Designing a minibinder against a DUF2795 domain-containing protein

The binder covered a mostly helical face of a DUF2795 domain-containing protein from Pseudonocardiaceae. Phenylalanine, leucine and valine side chains formed an oily patch there, bordered by arginines and acidic residues. All structures and binding effects here were predicted by computer and are not experimental findings.

Target sequence: MVSVVINVDSMAGAVPVTRFEILDAVEGAFVRRPVTKSELLESARDAGARVELLATLNRLRDRRFSNARDLWADLEDVPVDR

Starting binder, 94 residues: SLKELKEEKEIAESQIDFLFEYLNNLQIAVDRVENGNLESIFEKKDDFERALNRLKRFVKEKGLEEVSPELVKEIKAKEKRVAELKKKAEELAQ

In silico complex, binder last:
Amino acid sequence: MVSVVINVDSMAGAVPVTRFEILDAVEGAFVRRPVTKSELLESARDAGARVELLATLNRLRDRRFSNARDLWADLEDVPVDR
Amino acid sequence: SLKELKEEKEIAESQIDFLFEYLNNLQIAVDRVENGNLESIFEKKDDFERALNRLKRFVKEKGLEEVSPELVKEIKAKEKRVAELKKKAEELAQ
Repeated sequence: MVSVVINVDSMAGAVPVTRFEILDAVEGAFVRRPVTKSELLESARDAGARVELLATLNRLRDRRFSNARDLWADLEDVPVDR
Repeated sequence: SLKELKEEKEIAESQIDFLFEYLNNLQIAVDRVENGNLESIFEKKDDFERALNRLKRFVKEKGLEEVSPELVKEIKAKEKRVAELKKKAEELAQ
């Protein structure tokens, strides 16, 4: 039975990843384009991204991204904000 | 040098495209709450306006207004949206 009791750590881990969270984490990578999946992950790690954000970025196809807009084709389920 | 100038131009264009994508997603978020309560509209309007002002300042600092009419047109469209939100907020505050 899945527990409905949520503590602070559980709520932090359950917070949905949003487009704004992704953009904040990868801004540094988009200084120069095109950007690869590896560069996006490195940028997010350097920004201190939580494991859920890194997992979301891992769903990207291994391709080159010329504009941050191009991310959403691979991440269609990610909401803009909460 | 020409190489340095080309690199500076490419970095500026990439940063502008990124700021526009951030702004476009803010506009989506604003559109979700436009008919919401006054506090939500004010909060999202402030976020949108701050992001727009950041973009405008960057474009002006890089001297890009004269060389990109398309960029100016896109900025004006966003300014129109801010004006619409301000008008809506004024109507709701009465």

The binder laid its first helix across this patch, with its second helix alongside. Each variant was made from, and compared with, the parent sequence, meaning the best design up to that point.

The first variant was p.Ser14Asp + p.Gln15Trp + p.Asp17Met, all in the first helix. Ser14 had hydrogen-bonded to the backbone of target Phe30 and touched target Arg33, Gln15 had hydrogen-bonded to target Glu27, and Asp17 had formed a salt bridge with Arg33. Following these mutations, the binder was predicted to bind far less tightly. No reliable bound arrangement emerged, perhaps because several polar pairings were disturbed at once.

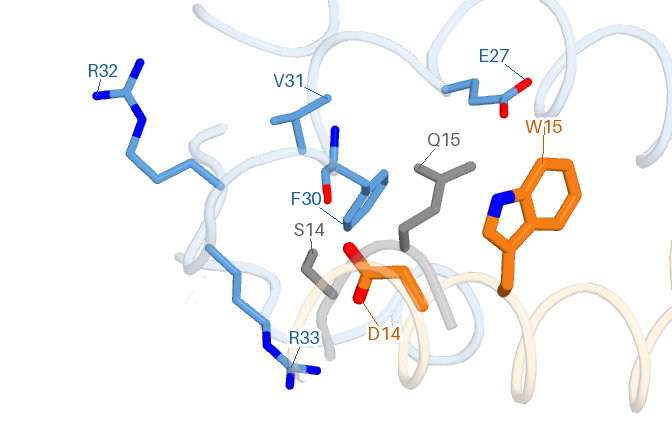
The p.Ser14Asp + p.Gln15Trp side chains overlaid on the parent's pose near target Glu27, Phe30 and Arg33, with old side chains gray, new ones orange and target residues blue. Each close-up shows one of several predicted models, with close polar atoms joined by dashes; only those that persist from model to model count as bonds in the text.

Next came p.Asn25Leu + p.Lys44Asn + p.Asp47Lys + p.Lys78Leu. Asn25, in the first helix, had hydrogen-bonded to target Arg19 and rested against Phe20 and Val80. In the second helix, Lys44 had paired with target Asp81, while Asp47, like Lys78 in the third, had no lasting target contact. With these mutations, predicted affinity climbed, and the variant became the parent sequence. Leu25 nestled against target Arg19, Phe20, Leu23 and Val80, and Lys47 took over the Asp81 salt bridge. Leucine plausibly suited that oily spot better than a polar amide, though no mutation was tested alone.

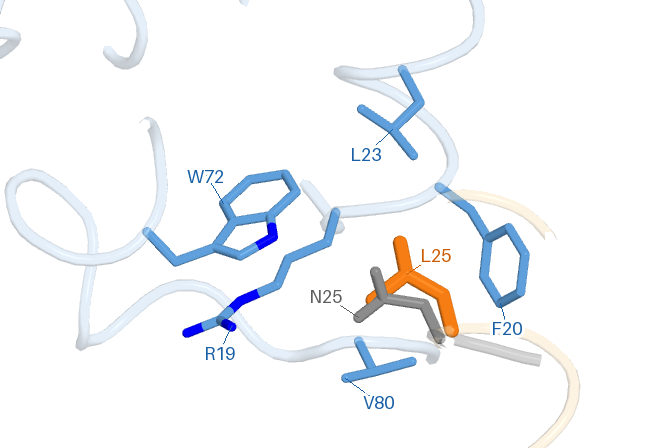
The p.Asn25Leu mutation beside target Arg19, Phe20, Leu23 and Val80.

In p.Ser14Trp + p.Gln15Gly + p.Arg54Tyr, Ser14 had contacted target Phe30, Val31 and Arg33, Gln15 had grazed Phe30 and Val31, and the second helix's Arg54 had paired with target Asp24. The computed verdict was a greatly impaired binder. Trp14 lay against Phe30 and Val31, Gly15 lost contact, and Tyr54 hydrogen-bonded to target Glu27. Removing a positive charge beside acidic residues may have hurt, as may tryptophan's bulk or glycine's flexibility.

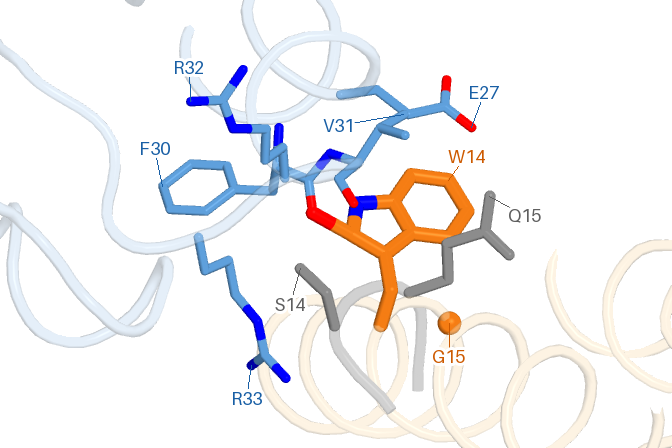
The p.Ser14Trp + p.Gln15Gly mutations near target Phe30, Val31 and Arg33.

The mutation p.Tyr22Arg replaced a first-helix ring that had leaned on target Phe20 and Leu23. Afterward, the binder was expected to bind about as tightly as the parent sequence, which was kept. Arg22 still touched Leu23 and formed a salt bridge with target Asp24, which may have offset the lost Phe20 contact.

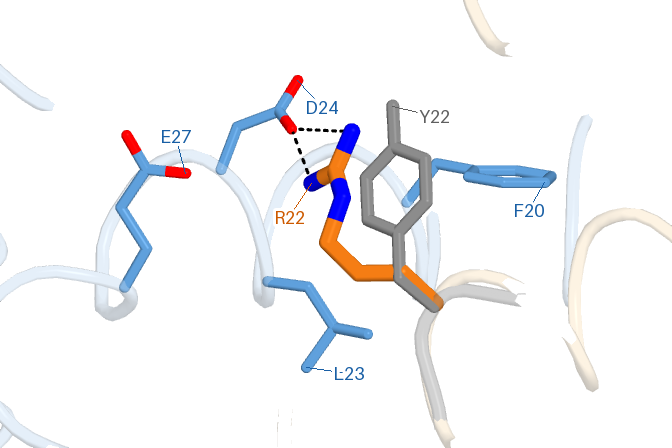
The p.Tyr22Arg mutation among target Phe20, Leu23 and Asp24.

The variant p.Ile11Pro + p.Phe18Val + p.Glu21Arg + p.Tyr22Asp ran along the first helix. Ile11 had brushed target Val31, and Phe18 had sat among target Leu23, Glu27, Phe30 and Ala68. Glu21 had touched target Ala68 and Arg69 and hydrogen-bonded to Trp72, while Tyr22 had covered Phe20 and Leu23. Here, modelled affinity fell steeply, and the complex could not be placed with confidence. Proline disrupts helices, valine fills less space than phenylalanine, and Arg21 would face the like-charged target Arg69, so several causes were plausible.

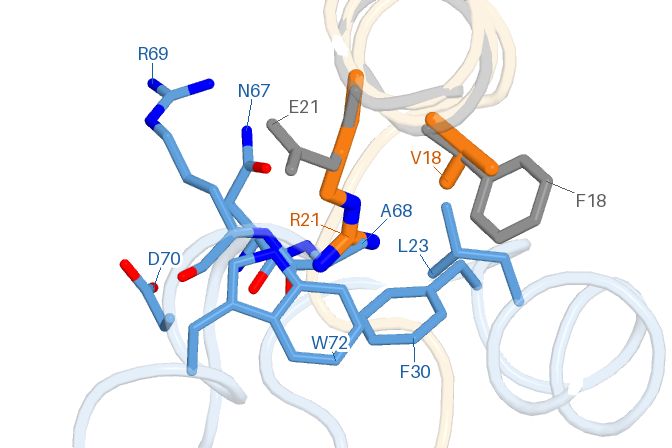
The p.Phe18Val + p.Glu21Arg side chains overlaid on the parent's pose near target Leu23, Phe30, Arg69 and Trp72.

The mutation p.Ile11Val shortened a side chain that had only skimmed target Val31. The predicted verdict was an equivalent binder, and the parent sequence stayed. Val11 settled against Val31, suggesting that the smaller side chain sufficed at this edge.

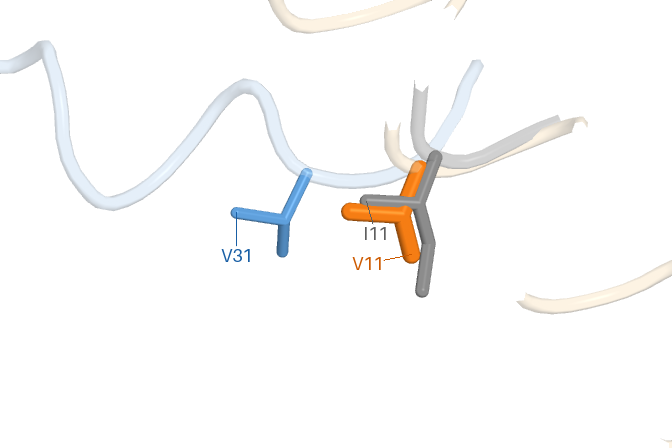
The p.Ile11Val mutation next to target Val31.

Nearby, p.Glu10Asp trimmed an acid that had lightly touched target Arg33. With it, the binder was predicted to hold on about as tightly, and the mutation was not retained. Asp10 made no stable contact, and binder Ser14 lost its Phe30 hydrogen bond and Arg33 contact, hinting that these mattered little.

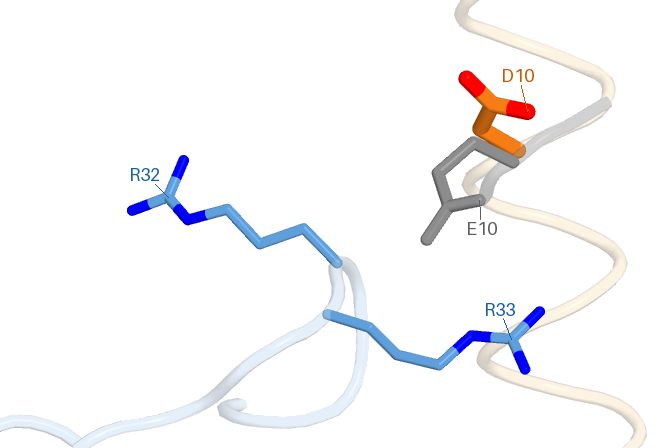
The p.Glu10Asp mutation near target Arg32 and Arg33.

In p.Glu13Phe + p.Ser14Gly + p.Tyr22Leu, Glu13 had grazed target Arg33, Ser14 had contacted target Phe30, Val31 and Arg33, and Tyr22 had rested on target Phe20 and Leu23. Computed affinity was roughly preserved, leaving the parent sequence in place. Phe13 and Gly14 made only glancing contacts, and Leu22 kept Leu23. Apparently neither the serine's hydrogen bond nor the tyrosine's ring was essential.

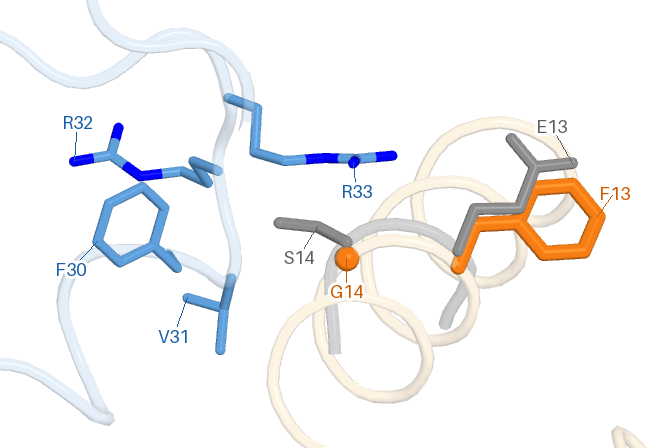
The p.Glu13Phe + p.Ser14Gly mutations beside target Phe30, Val31 and Arg33.

Late in the first helix, p.Ile28Val altered a residue that had pressed against target Val80. The modelled verdict was a comparable binder, so Ile28 remained. Val28 scarcely reached Val80, implying that close packing there contributed little.

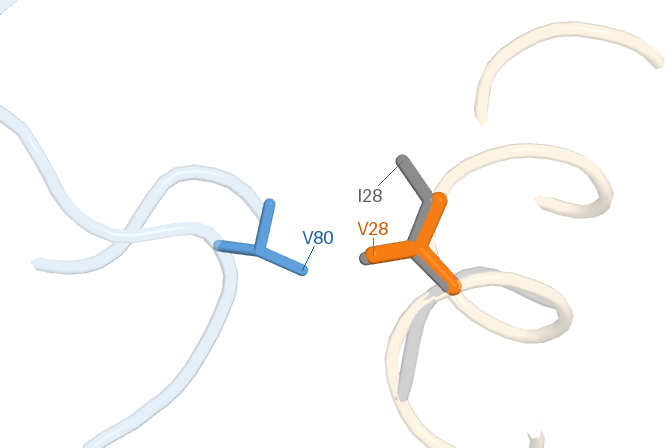
The p.Ile28Val mutation next to target Val80.

The combination p.Ile11Glu + p.Glu13Phe + p.Ser14Gly changed residues that had, respectively, brushed target Val31, brushed target Arg33, and hydrogen-bonded to target Phe30 while touching Val31 and Arg33. Following it, the binder was expected to bind about as well, and the parent sequence stood. Glu11 lay against Val31, while Phe13 and Gly14 again hardly met the target. This edge was probably exposed enough to accept a charge.

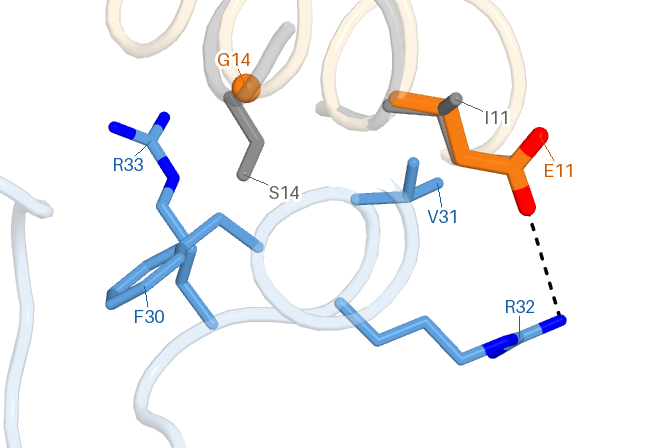
The p.Ile11Glu + p.Ser14Gly mutations near target Phe30, Val31 and Arg33.

In p.Glu10Phe + p.Tyr22Asn + p.Leu25Met, Glu10 had skimmed target Arg33, Tyr22 had covered target Phe20 and Leu23, and Leu25 had touched that same pair along with target Arg19 and Val80. Predicted affinity dropped sharply, and no dependable complex was found. Changing both neighbors over Phe20 may have spoiled the packing, with asparagine too short and polar to compensate.

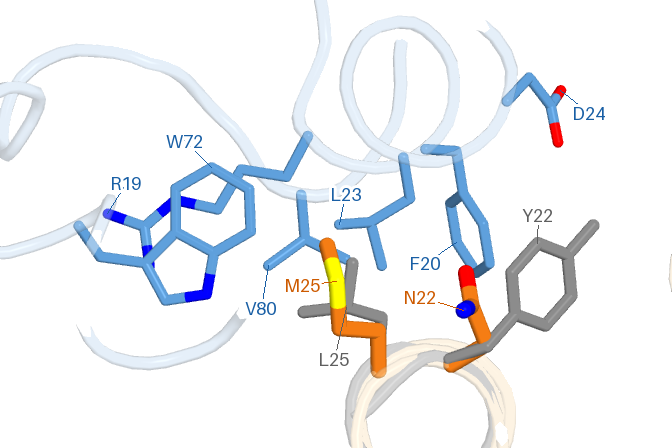
The p.Tyr22Asn + p.Leu25Met side chains overlaid on the parent's pose near target Phe20, Leu23 and Val80.

The variant p.Ile11Val + p.Glu21Lys + p.Leu25Ala replaced residues that had met the target at Val31, at Ala68, Arg69 and Trp72, and around Phe20, respectively. The computed verdict was a severely impaired binder, with no convincing placement on the target. Since Val11 alone had been tolerated, the likelier causes were a positive charge facing Arg69 and a gap left by alanine.

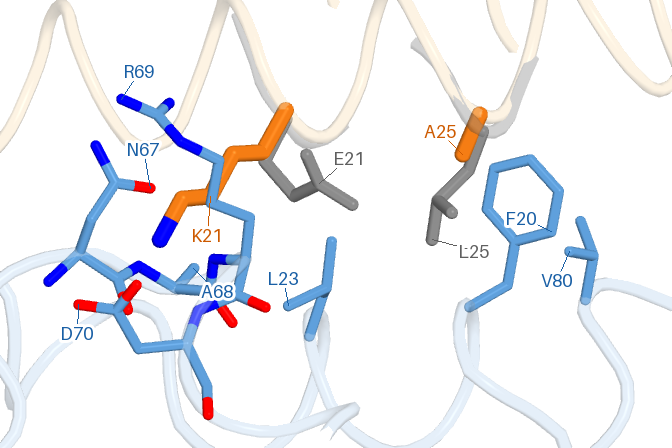
The p.Glu21Lys + p.Leu25Ala side chains overlaid on the parent's pose near target Phe20, Leu23 and Arg69.

In the second helix, p.Ala51Lys lengthened a residue that had made no consistent target contact. Following this mutation, the binder was predicted to bind more tightly, giving a new parent sequence. Lys51 reached target Phe20, and binder Arg54 regained a salt bridge with target Glu27. Lysine's hydrocarbon stem can cover a ring, and its charge probably suited the acidic surroundings.

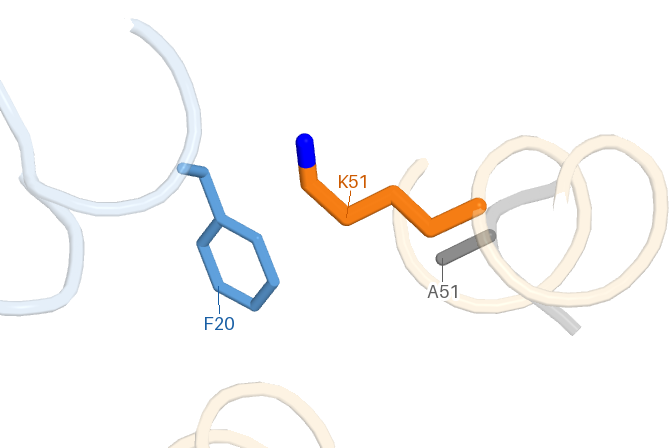
The p.Ala51Lys mutation beside target Phe20.

Then came p.Phe18Leu + p.Glu21Tyr + p.Tyr22Arg + p.Leu25Phe. Phe18 had sat between target Leu23 and Phe30, Glu21 against target Arg69 and Trp72, and Tyr22 and Leu25 over target Phe20 and Leu23. With these substitutions, modelled affinity plunged, and the binding arrangement became uncertain. Arg22 had been tolerated alone, so the other mutations probably disturbed the fit, despite their hydrophobic character.

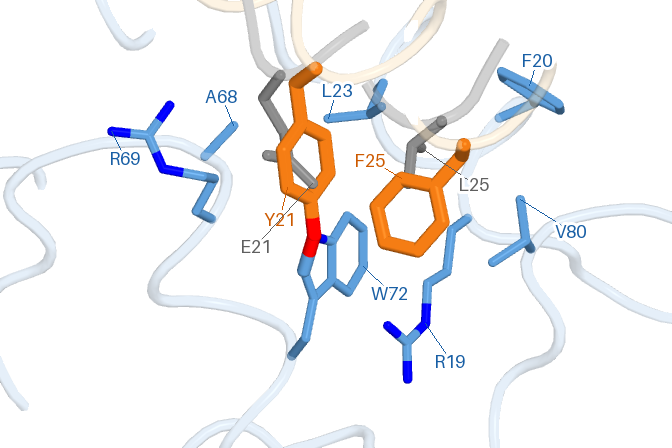
The p.Glu21Tyr + p.Leu25Phe mutations near target Phe20, Arg69, Trp72 and Val80.

In p.Glu10Asp + p.Glu13Ala + p.Phe18Lys, both glutamates had by now formed salt bridges with target Arg33, and Phe18 had contacted target Leu23, Glu27, Phe30 and Ala68. The predicted verdict was a much weaker binder. The Arg33 bridges from both positions vanished. Lys18 kept Leu23 and paired with Glu27 but lost Phe30 and Ala68, suggesting that a salt bridge could not replace the ring's packing.

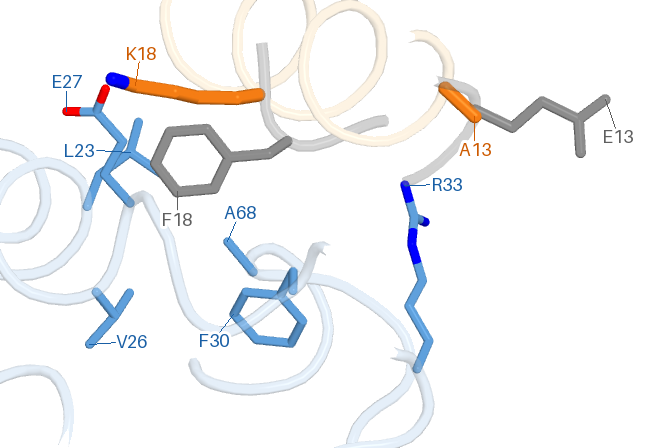
The p.Glu13Ala + p.Phe18Lys mutations near target Leu23, Glu27, Phe30 and Arg33.

The variant p.Glu21Phe + p.Tyr22Arg + p.Lys47Arg + p.Arg54Tyr spanned both contacting helices. On the target, Glu21 had engaged Ala68, Arg69 and Trp72, Tyr22 had touched Phe20 and Leu23, Lys47 had paired with Asp81, and Arg54 with Asp24 and Glu27. After these changes, the binder was expected to bind far less tightly, and no trustworthy complex emerged. Stripping the complementary charges from positions 21 and 54 was a plausible cause.

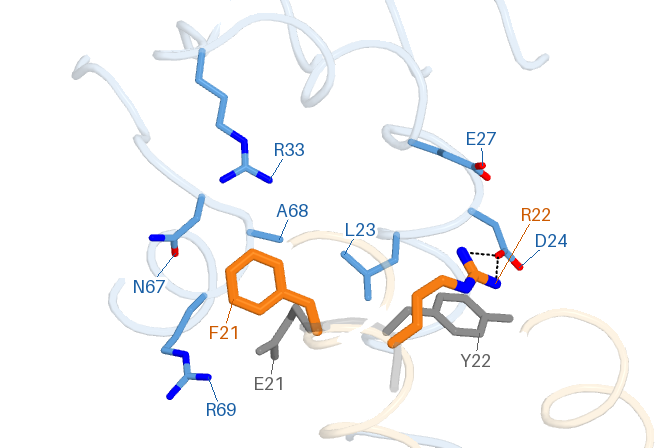
The p.Glu21Phe + p.Tyr22Arg mutations near target Leu23, Asp24 and Arg69.

In p.Glu13Phe + p.Val33Lys + p.Gly36Leu, Glu13 had paired with target Arg33, while Val33 and Gly36, in a binder loop, had no sustained target contact. With these mutations, predicted affinity rose, and the variant became the parent sequence. Phe13 only grazed Arg33, and neither loop replacement engaged the target. Elsewhere, binder Tyr22 hydrogen-bonded to target Asp24 and binder Asn37 to the backbone of target Arg82, while the Lys47–Asp81, Lys51–Phe20 and Arg54–Asp24 binder–target contacts disappeared. The mutated residues' own contacts did not explain the gain, though the loop may have shifted.

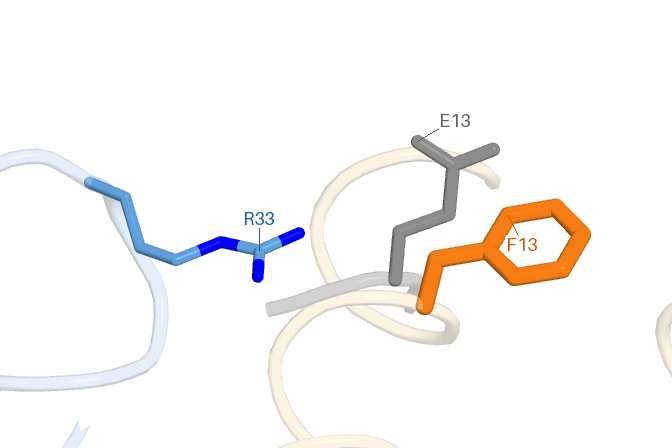
The p.Glu13Phe mutation beside target Arg33.

That variant was the best overall, predicted to bind far better than the starting design, with a confidently modelled interface. It carried p.Glu13Phe + p.Asn25Leu + p.Val33Lys + p.Gly36Leu + p.Lys44Asn + p.Asp47Lys + p.Ala51Lys + p.Lys78Leu.

Final binder: SLKELKEEKEIAFSQIDFLFEYLNLLQIAVDRKENLNLESIFENKDKFERKLNRLKRFVKEKGLEEVSPELVKEIKALEKRVAELKKKAEELAQ

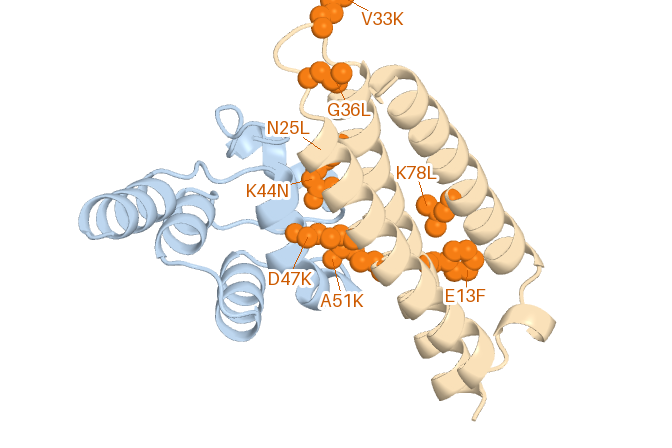
The final complex, with the target pale blue, the binder pale orange and side chains that differ from the start as orange spheres.

The predictions favored a first helix carrying Phe18 against target Leu23 and Phe30, Leu25 against target Phe20, Leu23 and Val80, and an acidic Glu21 by target Arg69 and Trp72. Every variant replacing one of these fared far worse, although always alongside other mutations. Binder positions 11 and 28 were more forgiving, position 14 accepted glycine, and position 22 accepted arginine or leucine.

Around that core, the predictions favored complementary charges. In the final model, binder Asp17 paired with target Arg33 and binder Glu43 with target Arg82, while the second helix's Lys47, Lys51 and Arg54 faced target Asp24 and Glu27. Of the predicted gains, only lysine at 51 was isolated. The changes to avoid, on this computed evidence, were a smaller or charged residue at 18, a positive or aromatic residue at 21, swapping out leucine at 25, and giving up the positive charge at 54.